# Antibody mutations against a Nitrosotalea N-acetyltransferase domain-containing protein

Target sequence: MRISYDINSNVKSSELAALFKNSGIRRPTNMGRIGKMITNSNLIISARKNGKLVGILRALSDFSYACYVSDLAVDRKYQDKGIGKELVKLVRKALGGNVMILLLSSKEADAFYPHVGFEKAENAWRLPRKK

Starting antibody Fv, with each chain numbered sequentially: VH: EVQLQESGPSLVKPSQTLSLTCSVTGDSSLSVHWNWIRKFPGNKLEYMGYIFGEEFPHYNPSLKSRISITRDTSKNQYYLQLNSVTTEDTATYYCARLIGRDYKDYWGQGTTLTVSS VL: DVLMTQTPLSLPVSLGDQASISCRSSQSLLDDKGNSLLEWYLQKPGQSPKLLIYKASNRASGVPDRFSGSGSGTDFTLKISRVEAEDLGVYYCFQSYQRPRTFGAGTKLELK

Predicted starting complex, target first:
């Protein structure tokens, strides 16, 4: 199985919406809102098989100190094939060792992130979305 | 001002590996693609690939089995290797930072490399 | 791969002529924001390529207003309203929409 990984390539809102649905990640379905998420993210790693978007890591970073990974999603048909682990490895390769990488995990992913090298951050604070 | 400069040999024999260096001044950004492009005799241009960040390369599929792009951030240099060259790899090779958020691009002067026995 | 077809491949002109160069892509270059990710370059003899137009219609810094780009999606045109001697060289269209990024074959603008 050959997966092509690319960084900051063009990603359409329609294909990202389909990936969110097909991965089970809870994200907006409105195309305009997804378009803003893509446009305003400066670090997007895509995973494609035969041109089809099968995985994504979407993040915001200053490329110097910090990175927040907002989405890490893999199509259900392609889960457990190492794509999520590779996306994490590639974001570290893109950023280098001086950048902290932060995310919020779902309950379903609690076992995955320690397996790929994340540790819990006990000092995090969140101001929730109001809607 | 951003400046790019290619360096390396001007002649390589068939079946050998082509190796070129791009030295960059005025920009050490990890948040941009650092590219290699070549121009063949007859003026055809081919995009070869990039390196992003410290070690994220991406290659034109037509070259994937032969090409390697790497970077040394401490020297602010990035490199092209092309294996198993033939006379069809004779070209002028450019390193470039293509248009980004500043709406500018920057090219090296180019280095002509001939593959000949 | 996105095929970029330029016409003509050679364009003989007299100084002061209007020149028009066409570029057609095998797939749409239009992004979600309505931008066509198409650039025009000029390469003069002995020089590196220089960016003339980005996103199909925007002149790069320092490019004279006699250069204009138009078109959207798959069909694009570069026009030079009055050709000057400094405009001679090879013109390339370039798409940055899909990987690998690809160039047209070039159009050589030359004196009759």
């Amino acid at each position: 199985m050959r997966i092509s990984y690319d960084i900051n390539s063009n990603v359409k809102s329609s294909e990202l919406a389909a990936l969110f649905k097909n991965s089970g990640i809870r994200r907006p379905t409105n195309m305009g809102r997804i378009g803003k998420m893509i446009t305003n993210s400066n670090l997007i790693i895509s995973a494609r098989k035969n041109g089809k978007l099968v995985g994504i890591l979407r993040a915001l970073s200053d490329f110097s100190y910090a990175c927040y990974v907002s989405d890490l999603a893999v199509d259900r048909k392609y889960q457990d094939k190492g794509i999520g682990k590779e996306l994490v490895k590639l974001v570290r390769k893109a950023l280098g060792g001086n950048v902290m990488i932060l995310l919020l995990s779902s309950k379903e992913a609690d076992a995955f992130y320690p397996h790929v090298g994340f540790e819990k951050a006990e000092n995090a604070w969140r101001l929730p979305r109001k809607k | 001002e951003v400046q790019l400069q290619e360096s390396g040999p001007s002649l390589v024999k068939p079946s050998q590996t082509l190796s070129l260096t791009c030295s960059v001044t005025g920009d050490s950004s990890l948040s941009v693609h650092w590219n290699w492009i070549r121009k063949f005799p007859g003026n055809k241009l081919e995009y070869m690939g990039y390196i992003f960040g410290e070690e994220f390369p991406h290659y034109n599929p037509s070259l994937k089995s032969r090409i390697s792009i790497t970077r040394d951030t401490s020297k602010n240099q990035y490199y092209l290797q092309l294996n198993s060259v033939t006379t069809e790899d004779t070209a002028t090779y450019y390193c470039a930072r293509l248009i980004g958020r500043d709406y500018k691009d920057y090219w090296g002067q180019g280095t002509t490399l001939t593959v000949s026995s | 791969d996105v095929l970029m077809t330029q016409t003509p491949l050679s364009l003989p002109v007299s100084l002061g002529d209007q020149a028009s160069i066409s570029c057609r892509s095998s797939q749409s270059l239009l992004d979600d924001k309505g931008n066509s990710l198409l650039e025009w370059y000029l390469q003069k003899p002995g020089q590196s390529p220089k960016l003339l137009i980005y996103k199909a219609s925007n002149r790069a810094s320092g490019v004279p207003d006699r250069f204009s780009g138009s078109g959207s999606g798959t069909d694009f045109t570069l026009k030079i309203s009055r050709v000057e001697a400094e405009d001679l060289g090879v013109y390339y269209c370039f798409q940055s929409y899909q990987r690998p990024r690809t160039f047209g074959a070039g159009t050589k603008l030359e004196l009759k």

All structures and changes in binding described here are computed predictions, not measurements.

## Around target I7 and K93

Heavy-chain H33, in CDR-H1, hydrogen-bonds to the backbone of I7, on a target strand. What does H33->K do?

It is predicted to impair binding, so the starting design remains the baseline. Lysine keeps the bond and adds packing against I7, but heavy-chain H58 loses its hydrogen bond to target D6. The longer, charged side chain may disturb the neighbouring polar contacts.

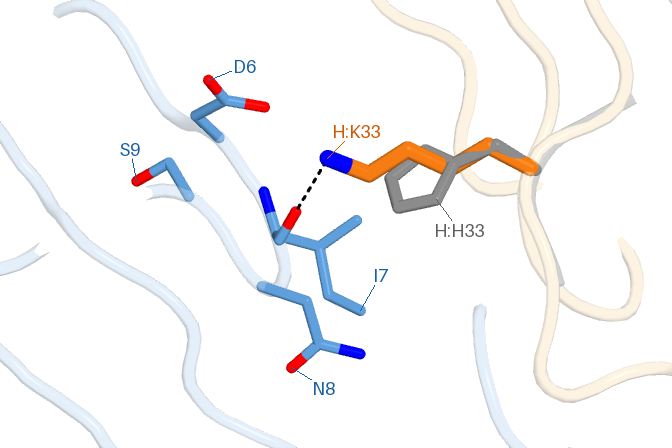
Heavy-chain H33->K, with the old side chain in gray, the new one in orange and target D6, I7, N8 and S9 in blue. Only one of the repeated predictions is pictured each time, with dashes for its possible hydrogen bonds; the text goes by what most predictions agree on, which may be fewer bonds.

Heavy-chain E55, in CDR-H2, meets the target's helical K93 through packing, a backbone-to-backbone hydrogen bond and a salt bridge. How does E55->Q fare?

Predicted binding is about the same, and the baseline stands. Glutamine gives up the salt bridge but retains the other contacts, while heavy-chain L30 now reaches target F63. The charge pair seems to contribute little.

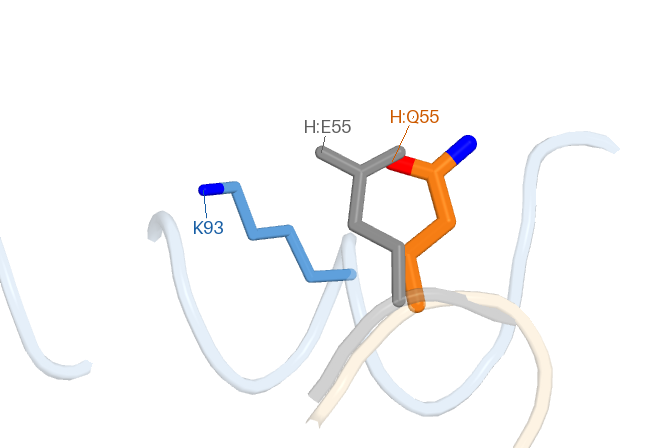
Heavy-chain E55->Q beside target K93.

Heavy-chain Y50, in CDR-H2, lies against target I7 and hydrogen-bonds to its backbone and to D6. What follows from Y50->P?

The result is a large predicted loss, and tyrosine stays. The variant cannot be placed reliably on the target. Proline lacks both the aromatic ring and the hydroxyl, and may also distort the backbone.

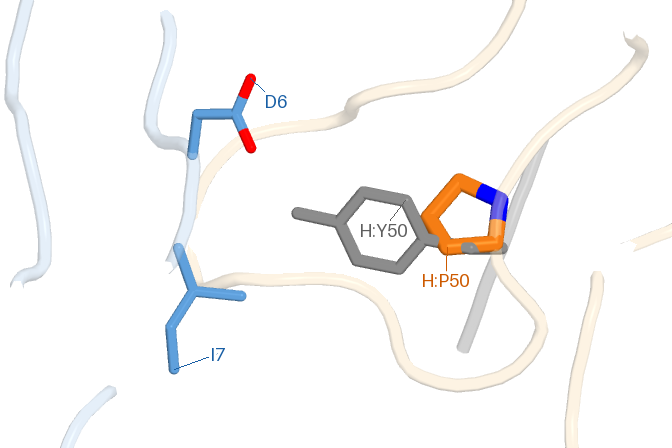
Heavy-chain Y50->P, laid onto the baseline pose, near target D6 and I7.

Heavy-chain F52, also in CDR-H2, nestles among target I7, F63 and A94. What happens with F52->Y?

Predicted binding is essentially unchanged, so the baseline keeps phenylalanine. Tyrosine preserves the packing and hydrogen-bonds to target N8, while heavy-chain E54 gains a backbone bond with target K93. These bonds may only repay the cost of displacing water.

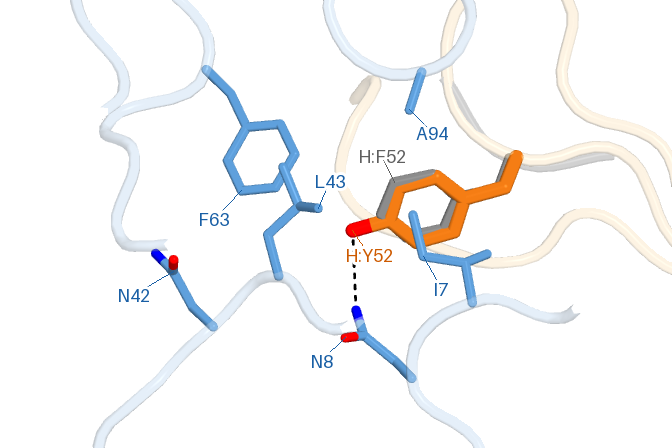
Heavy-chain F52->Y among target I7, N8, F63 and A94.

Against that same patch of target I7, F63 and A94, how does heavy-chain F52->H compare?

It is far inferior by the score and is dropped. No dependable bound arrangement emerges. A smaller, more polar ring is probably a poor partner for these nonpolar side chains.

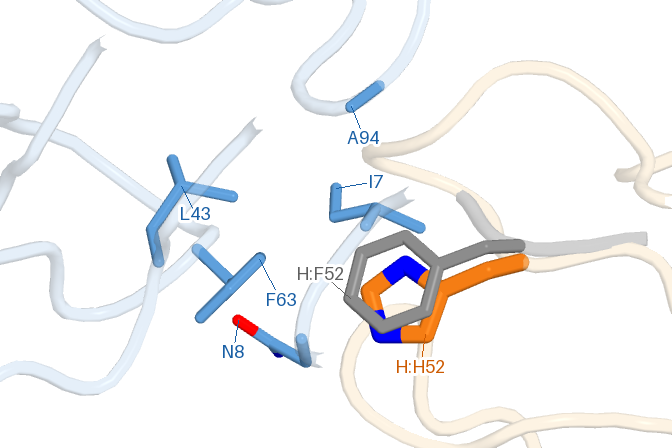
Heavy-chain F52->H, overlaid on the baseline pose, with target I7, F63 and A94.

What if heavy-chain F52->M offers target I7, F63 and A94 a flexible, nonpolar side chain?

Predicted binding is much weaker, and F52 remains. Methionine touches target I7, N8 and F63 but misses A94. Elsewhere, heavy-chain H58 loses its bond to target D6, and light-chain D32 gains contact with target K12. The patch appears to prefer a broad, rigid ring.

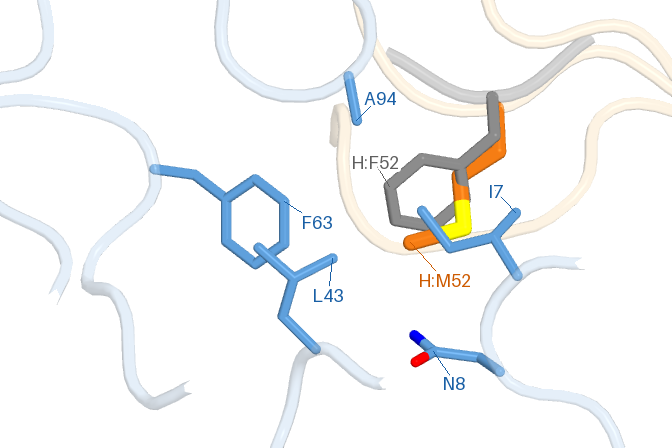
Heavy-chain F52->M among target I7, N8, F63 and A94.

How do target I7, F63 and A94 receive the branched side chain of heavy-chain F52->L?

This mutation brings a large predicted loss and is set aside. Its bound position is uncertain, but the series suggests that hydrophobicity alone is insufficient: only tyrosine, which shares the six-membered ring, matches phenylalanine.

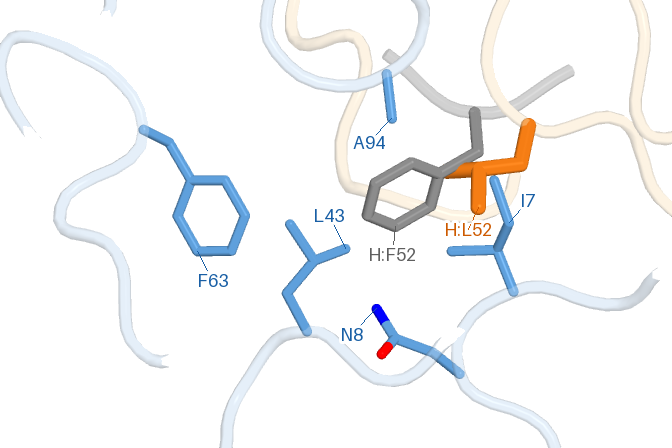
Heavy-chain F52->L near target I7, F63 and A94.

## Around target D6 and A94

Heavy-chain Y50 bonds to target D6 and the I7 backbone while resting against I7. What is the effect of Y50->N, another side chain capable of hydrogen bonding?

It is predicted to impair binding severely, leaving the baseline in place. Asparagine makes no lasting target contact, and heavy-chain F56 loses its packing against target A94. Like proline, asparagine probably lacks the reach and surface this position needs.

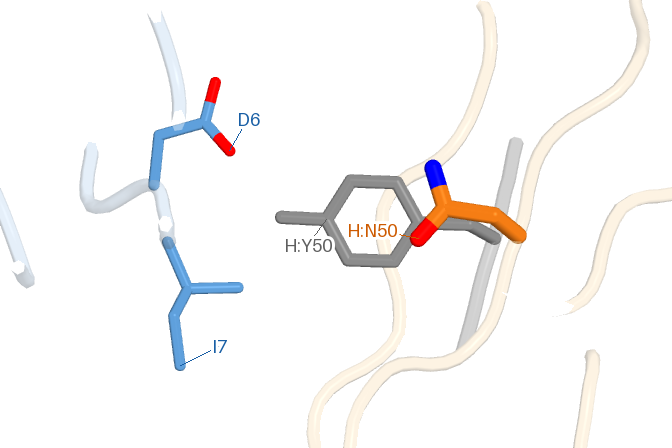
Heavy-chain Y50->N with target D6 and I7.

Light-chain R99, in CDR-L3, forms a salt bridge with target D6, presses against D6 and S9, and hydrogen-bonds to the I7 and N8 backbone. What does R99->S do?

It gives a predicted gain and becomes the baseline. Serine only grazes D6, but heavy-chain H58 switches its hydrogen bond from D6 to the target Y5 backbone, and light-chain D32 and L37 settle against target K12 and N10, respectively. Removing bulky arginine may let the surrounding loops fit more comfortably, outweighing its lost contacts.

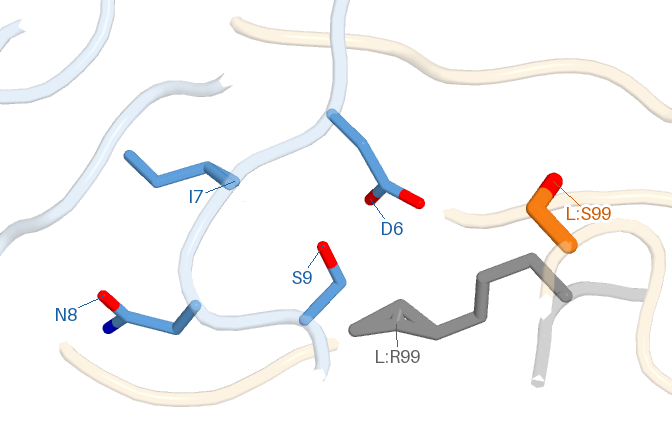
Light-chain R99->S beside target D6, I7, N8 and S9.

Heavy-chain H33 bonds to the target I7 backbone, and heavy-chain F56, in CDR-H2, covers target Y5, D6, I7, I45, L90 and A94. Light-chain K33, in CDR-L1, brushes target T39. How does heavy-chain H33->Y/F56->L fare together with light-chain K33->S?

Predicted binding is far weaker, and none of these mutations is kept. The complex has no reliable geometry. Shrinking F56 is a plausible cause, but its effect cannot be separated from the others.

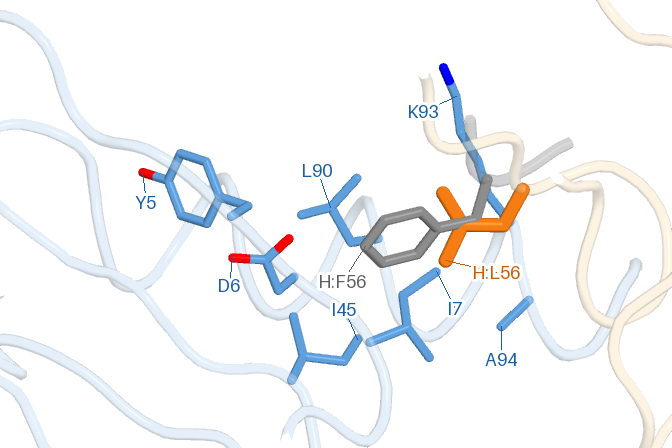
Heavy-chain F56->L among target Y5, I7, I45, L90 and A94.

Heavy-chain G53, in CDR-H2, makes glancing contact with target A94. What comes of G53->L?

A large predicted loss follows, so glycine stays. No convincing bound structure is found. Leucine may crowd the target helix or disfavor a loop shape that glycine permits.

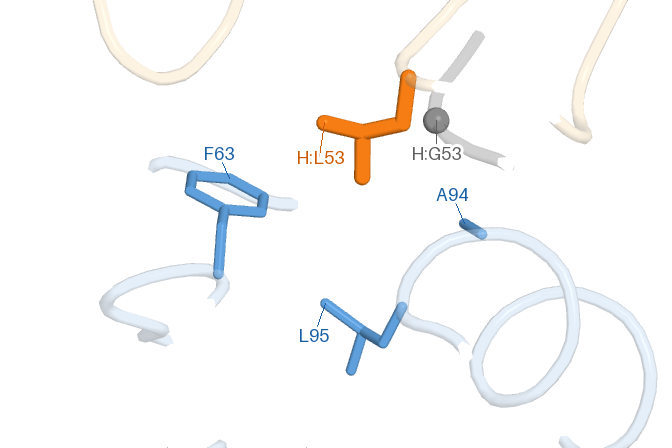
Heavy-chain G53->L near target F63, A94 and L95.

Heavy-chain H58, in CDR-H2, now bonds to the target Y5 backbone and rests against D6. How does H58->Y compare?

It is superior by the score and is carried forward. Tyrosine only skims target S4, Y5 and D6, which does little to explain the result. However, light-chain S99 gains a hydrogen bond to D6, so the benefit may be indirect.

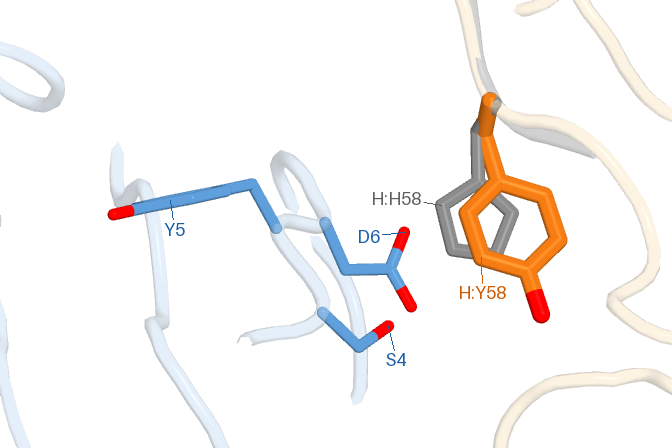
Heavy-chain H58->Y alongside target S4, Y5 and D6.

## Across the heavy-chain loops

Heavy-chain H33 bonds to the target I7 backbone, whereas heavy-chain V32 (CDR-H1) and K104 (CDR-H3) have no consistent target partner. What does V32->H/H33->K/K104->E do?

Predicted binding is weaker, and the baseline is retained. The new H32 and E104 also find no stable partner. Lysine again bonds to and lies against I7, while heavy-chain F52 loses a contact it has acquired with target N8. H33->K is the likely culprit given its result alone, though the others may contribute.

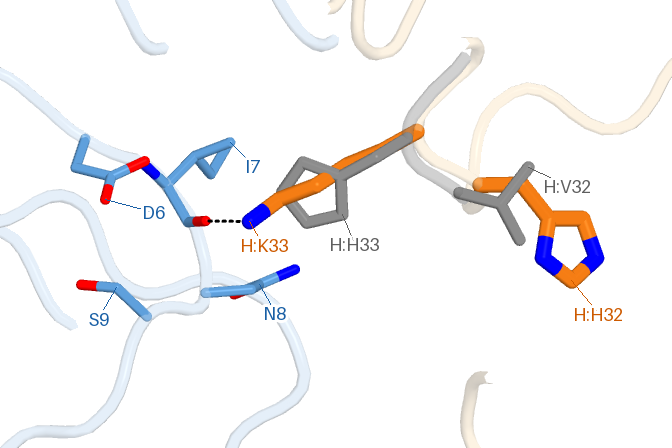
Heavy-chain V32->H/H33->K with target D6, I7, N8 and S9.

Heavy-chain S31, in CDR-H1, touches target F63. On the same antibody chain, E55 holds target K93 through packing and a backbone bond, and Y58 skims target S4 to D6. What happens with S31->T/E55->R/Y58->H?

The variant is inferior by the score and is discarded. Threonine and arginine preserve their predecessors' contacts. Histidine recovers its bond to target Y5, but light-chain S99 loses its bond to target D6. Undoing the earlier tyrosine mutation could explain the result, although arginine also puts a positive charge near target K93.

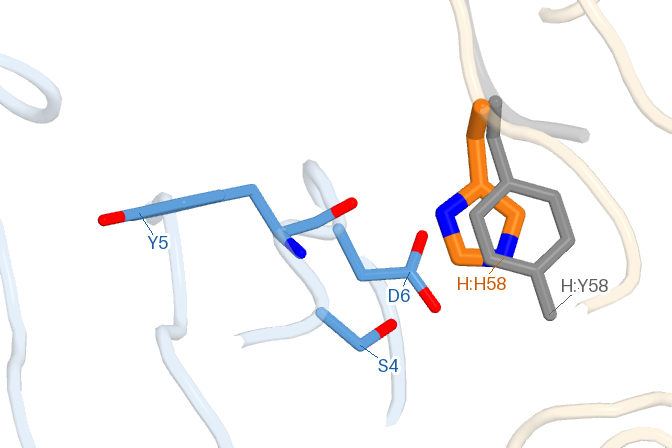
Heavy-chain Y58->H alongside target S4, Y5 and D6.

Heavy-chain S31 touches target F63, while heavy-chain E54, in CDR-H2, touches target G96 and shares a backbone bond with A94. Heavy-chain I99, in CDR-H3, has no persistent target contact. How does S31->N/E54->Y/I99->P fare?

It is predicted to improve binding, and all three mutations enter the baseline. Asparagine still meets F63, and proline does not engage the target. Tyrosine keeps glutamate's contacts and extends to target L95. That extra nonpolar packing is a reasonable explanation, but no variant isolates it.

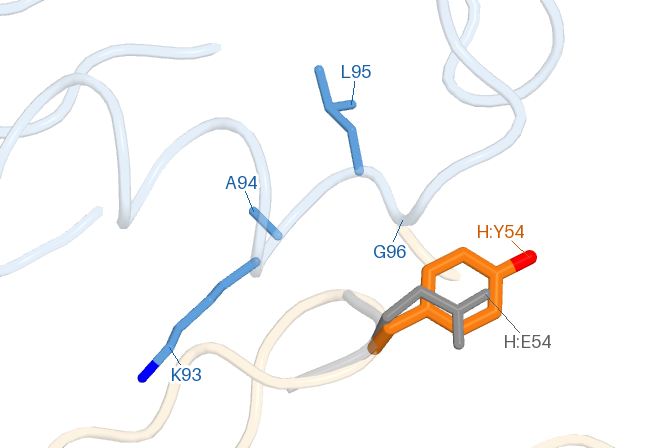
Heavy-chain E54->Y beside target K93, A94, L95 and G96.

Heavy-chain R101, in CDR-H3, has no regular partner on the target. What does R101->Y change?

Predicted binding stays about level, and the baseline keeps arginine. Tyrosine makes no sustained contact either, suggesting that this side chain lies outside the working interface.

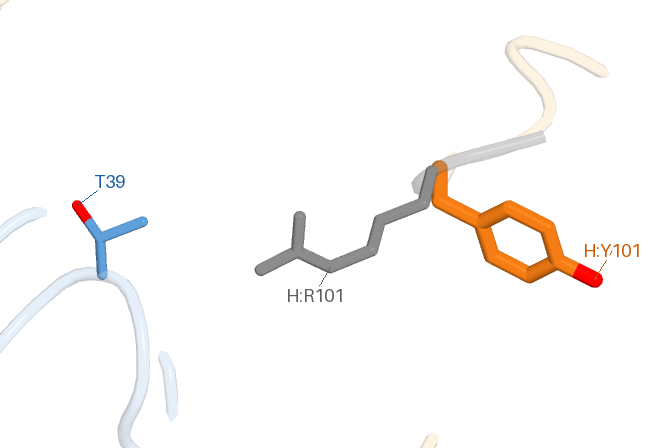
Heavy-chain R101->Y with target T39.

Heavy-chain G53 grazes target A94, heavy-chain F56 spans target Y5, D6, I7, I45, L90 and A94, and light-chain S99 bonds to target D6. What results from heavy-chain G53->A/F56->L with light-chain S99->G?

The predicted loss is large, and the variant is rejected. Alanine meets target F63 and A94, leucine reaches K93 but gives up Y5, D6 and I45, and glycine loses the D6 bond. Heavy-chain N31 and Y54 gain bonds to target N8 and the F63 backbone, respectively, while heavy-chain F52 trades target N8 for L43. The new contacts apparently cannot replace those lost, though no single mutation can be blamed.

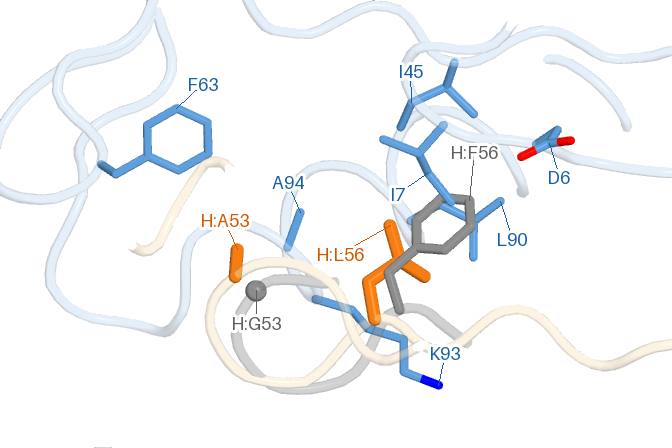
Heavy-chain G53->A/F56->L among target I7, I45, F63, L90, K93 and A94.

## The whole interface

The best design carries heavy-chain S31->N/E54->Y/H58->Y/I99->P and light-chain R99->S. Its predicted binding is much stronger than the starting design's, and its interface is modelled with confidence.

Final sequence: VH: EVQLQESGPSLVKPSQTLSLTCSVTGDSSLNVHWNWIRKFPGNKLEYMGYIFGYEFPYYNPSLKSRISITRDTSKNQYYLQLNSVTTEDTATYYCARLPGRDYKDYWGQGTTLTVSS VL: DVLMTQTPLSLPVSLGDQASISCRSSQSLLDDKGNSLLEWYLQKPGQSPKLLIYKASNRASGVPDRFSGSGSGTDFTLKISRVEAEDLGVYYCFQSYQSPRTFGAGTKLELK

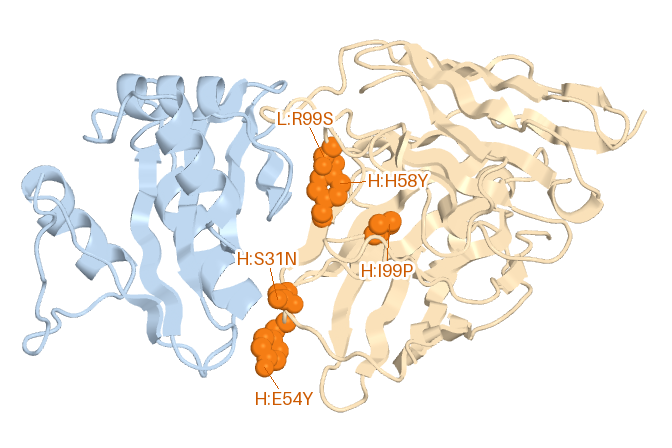
The final complex, with the target pale blue, the antibody pale orange and side chains that differ from the start as orange spheres.

The predictions favor an aromatic heavy-chain core: tyrosine at 50 to reach target D6 and I7, phenylalanine or tyrosine at 52 against target I7, F63 and A94, and probably phenylalanine at 56 to span the target's strand and helix.

Around that core, they favor heavy-chain H33 at the target I7 backbone, and heavy-chain Y58 with a small, polar light-chain S99 near target D6. Heavy-chain 54 and 55 bond through their backbones to target A94 and K93. A ring at 54 may help, while the negative charge at 55 appears dispensable.

They disfavor smaller replacements for the core rings, lysine at heavy-chain 33, bulk at heavy-chain 53 and arginine at light-chain 99, despite its extensive contacts.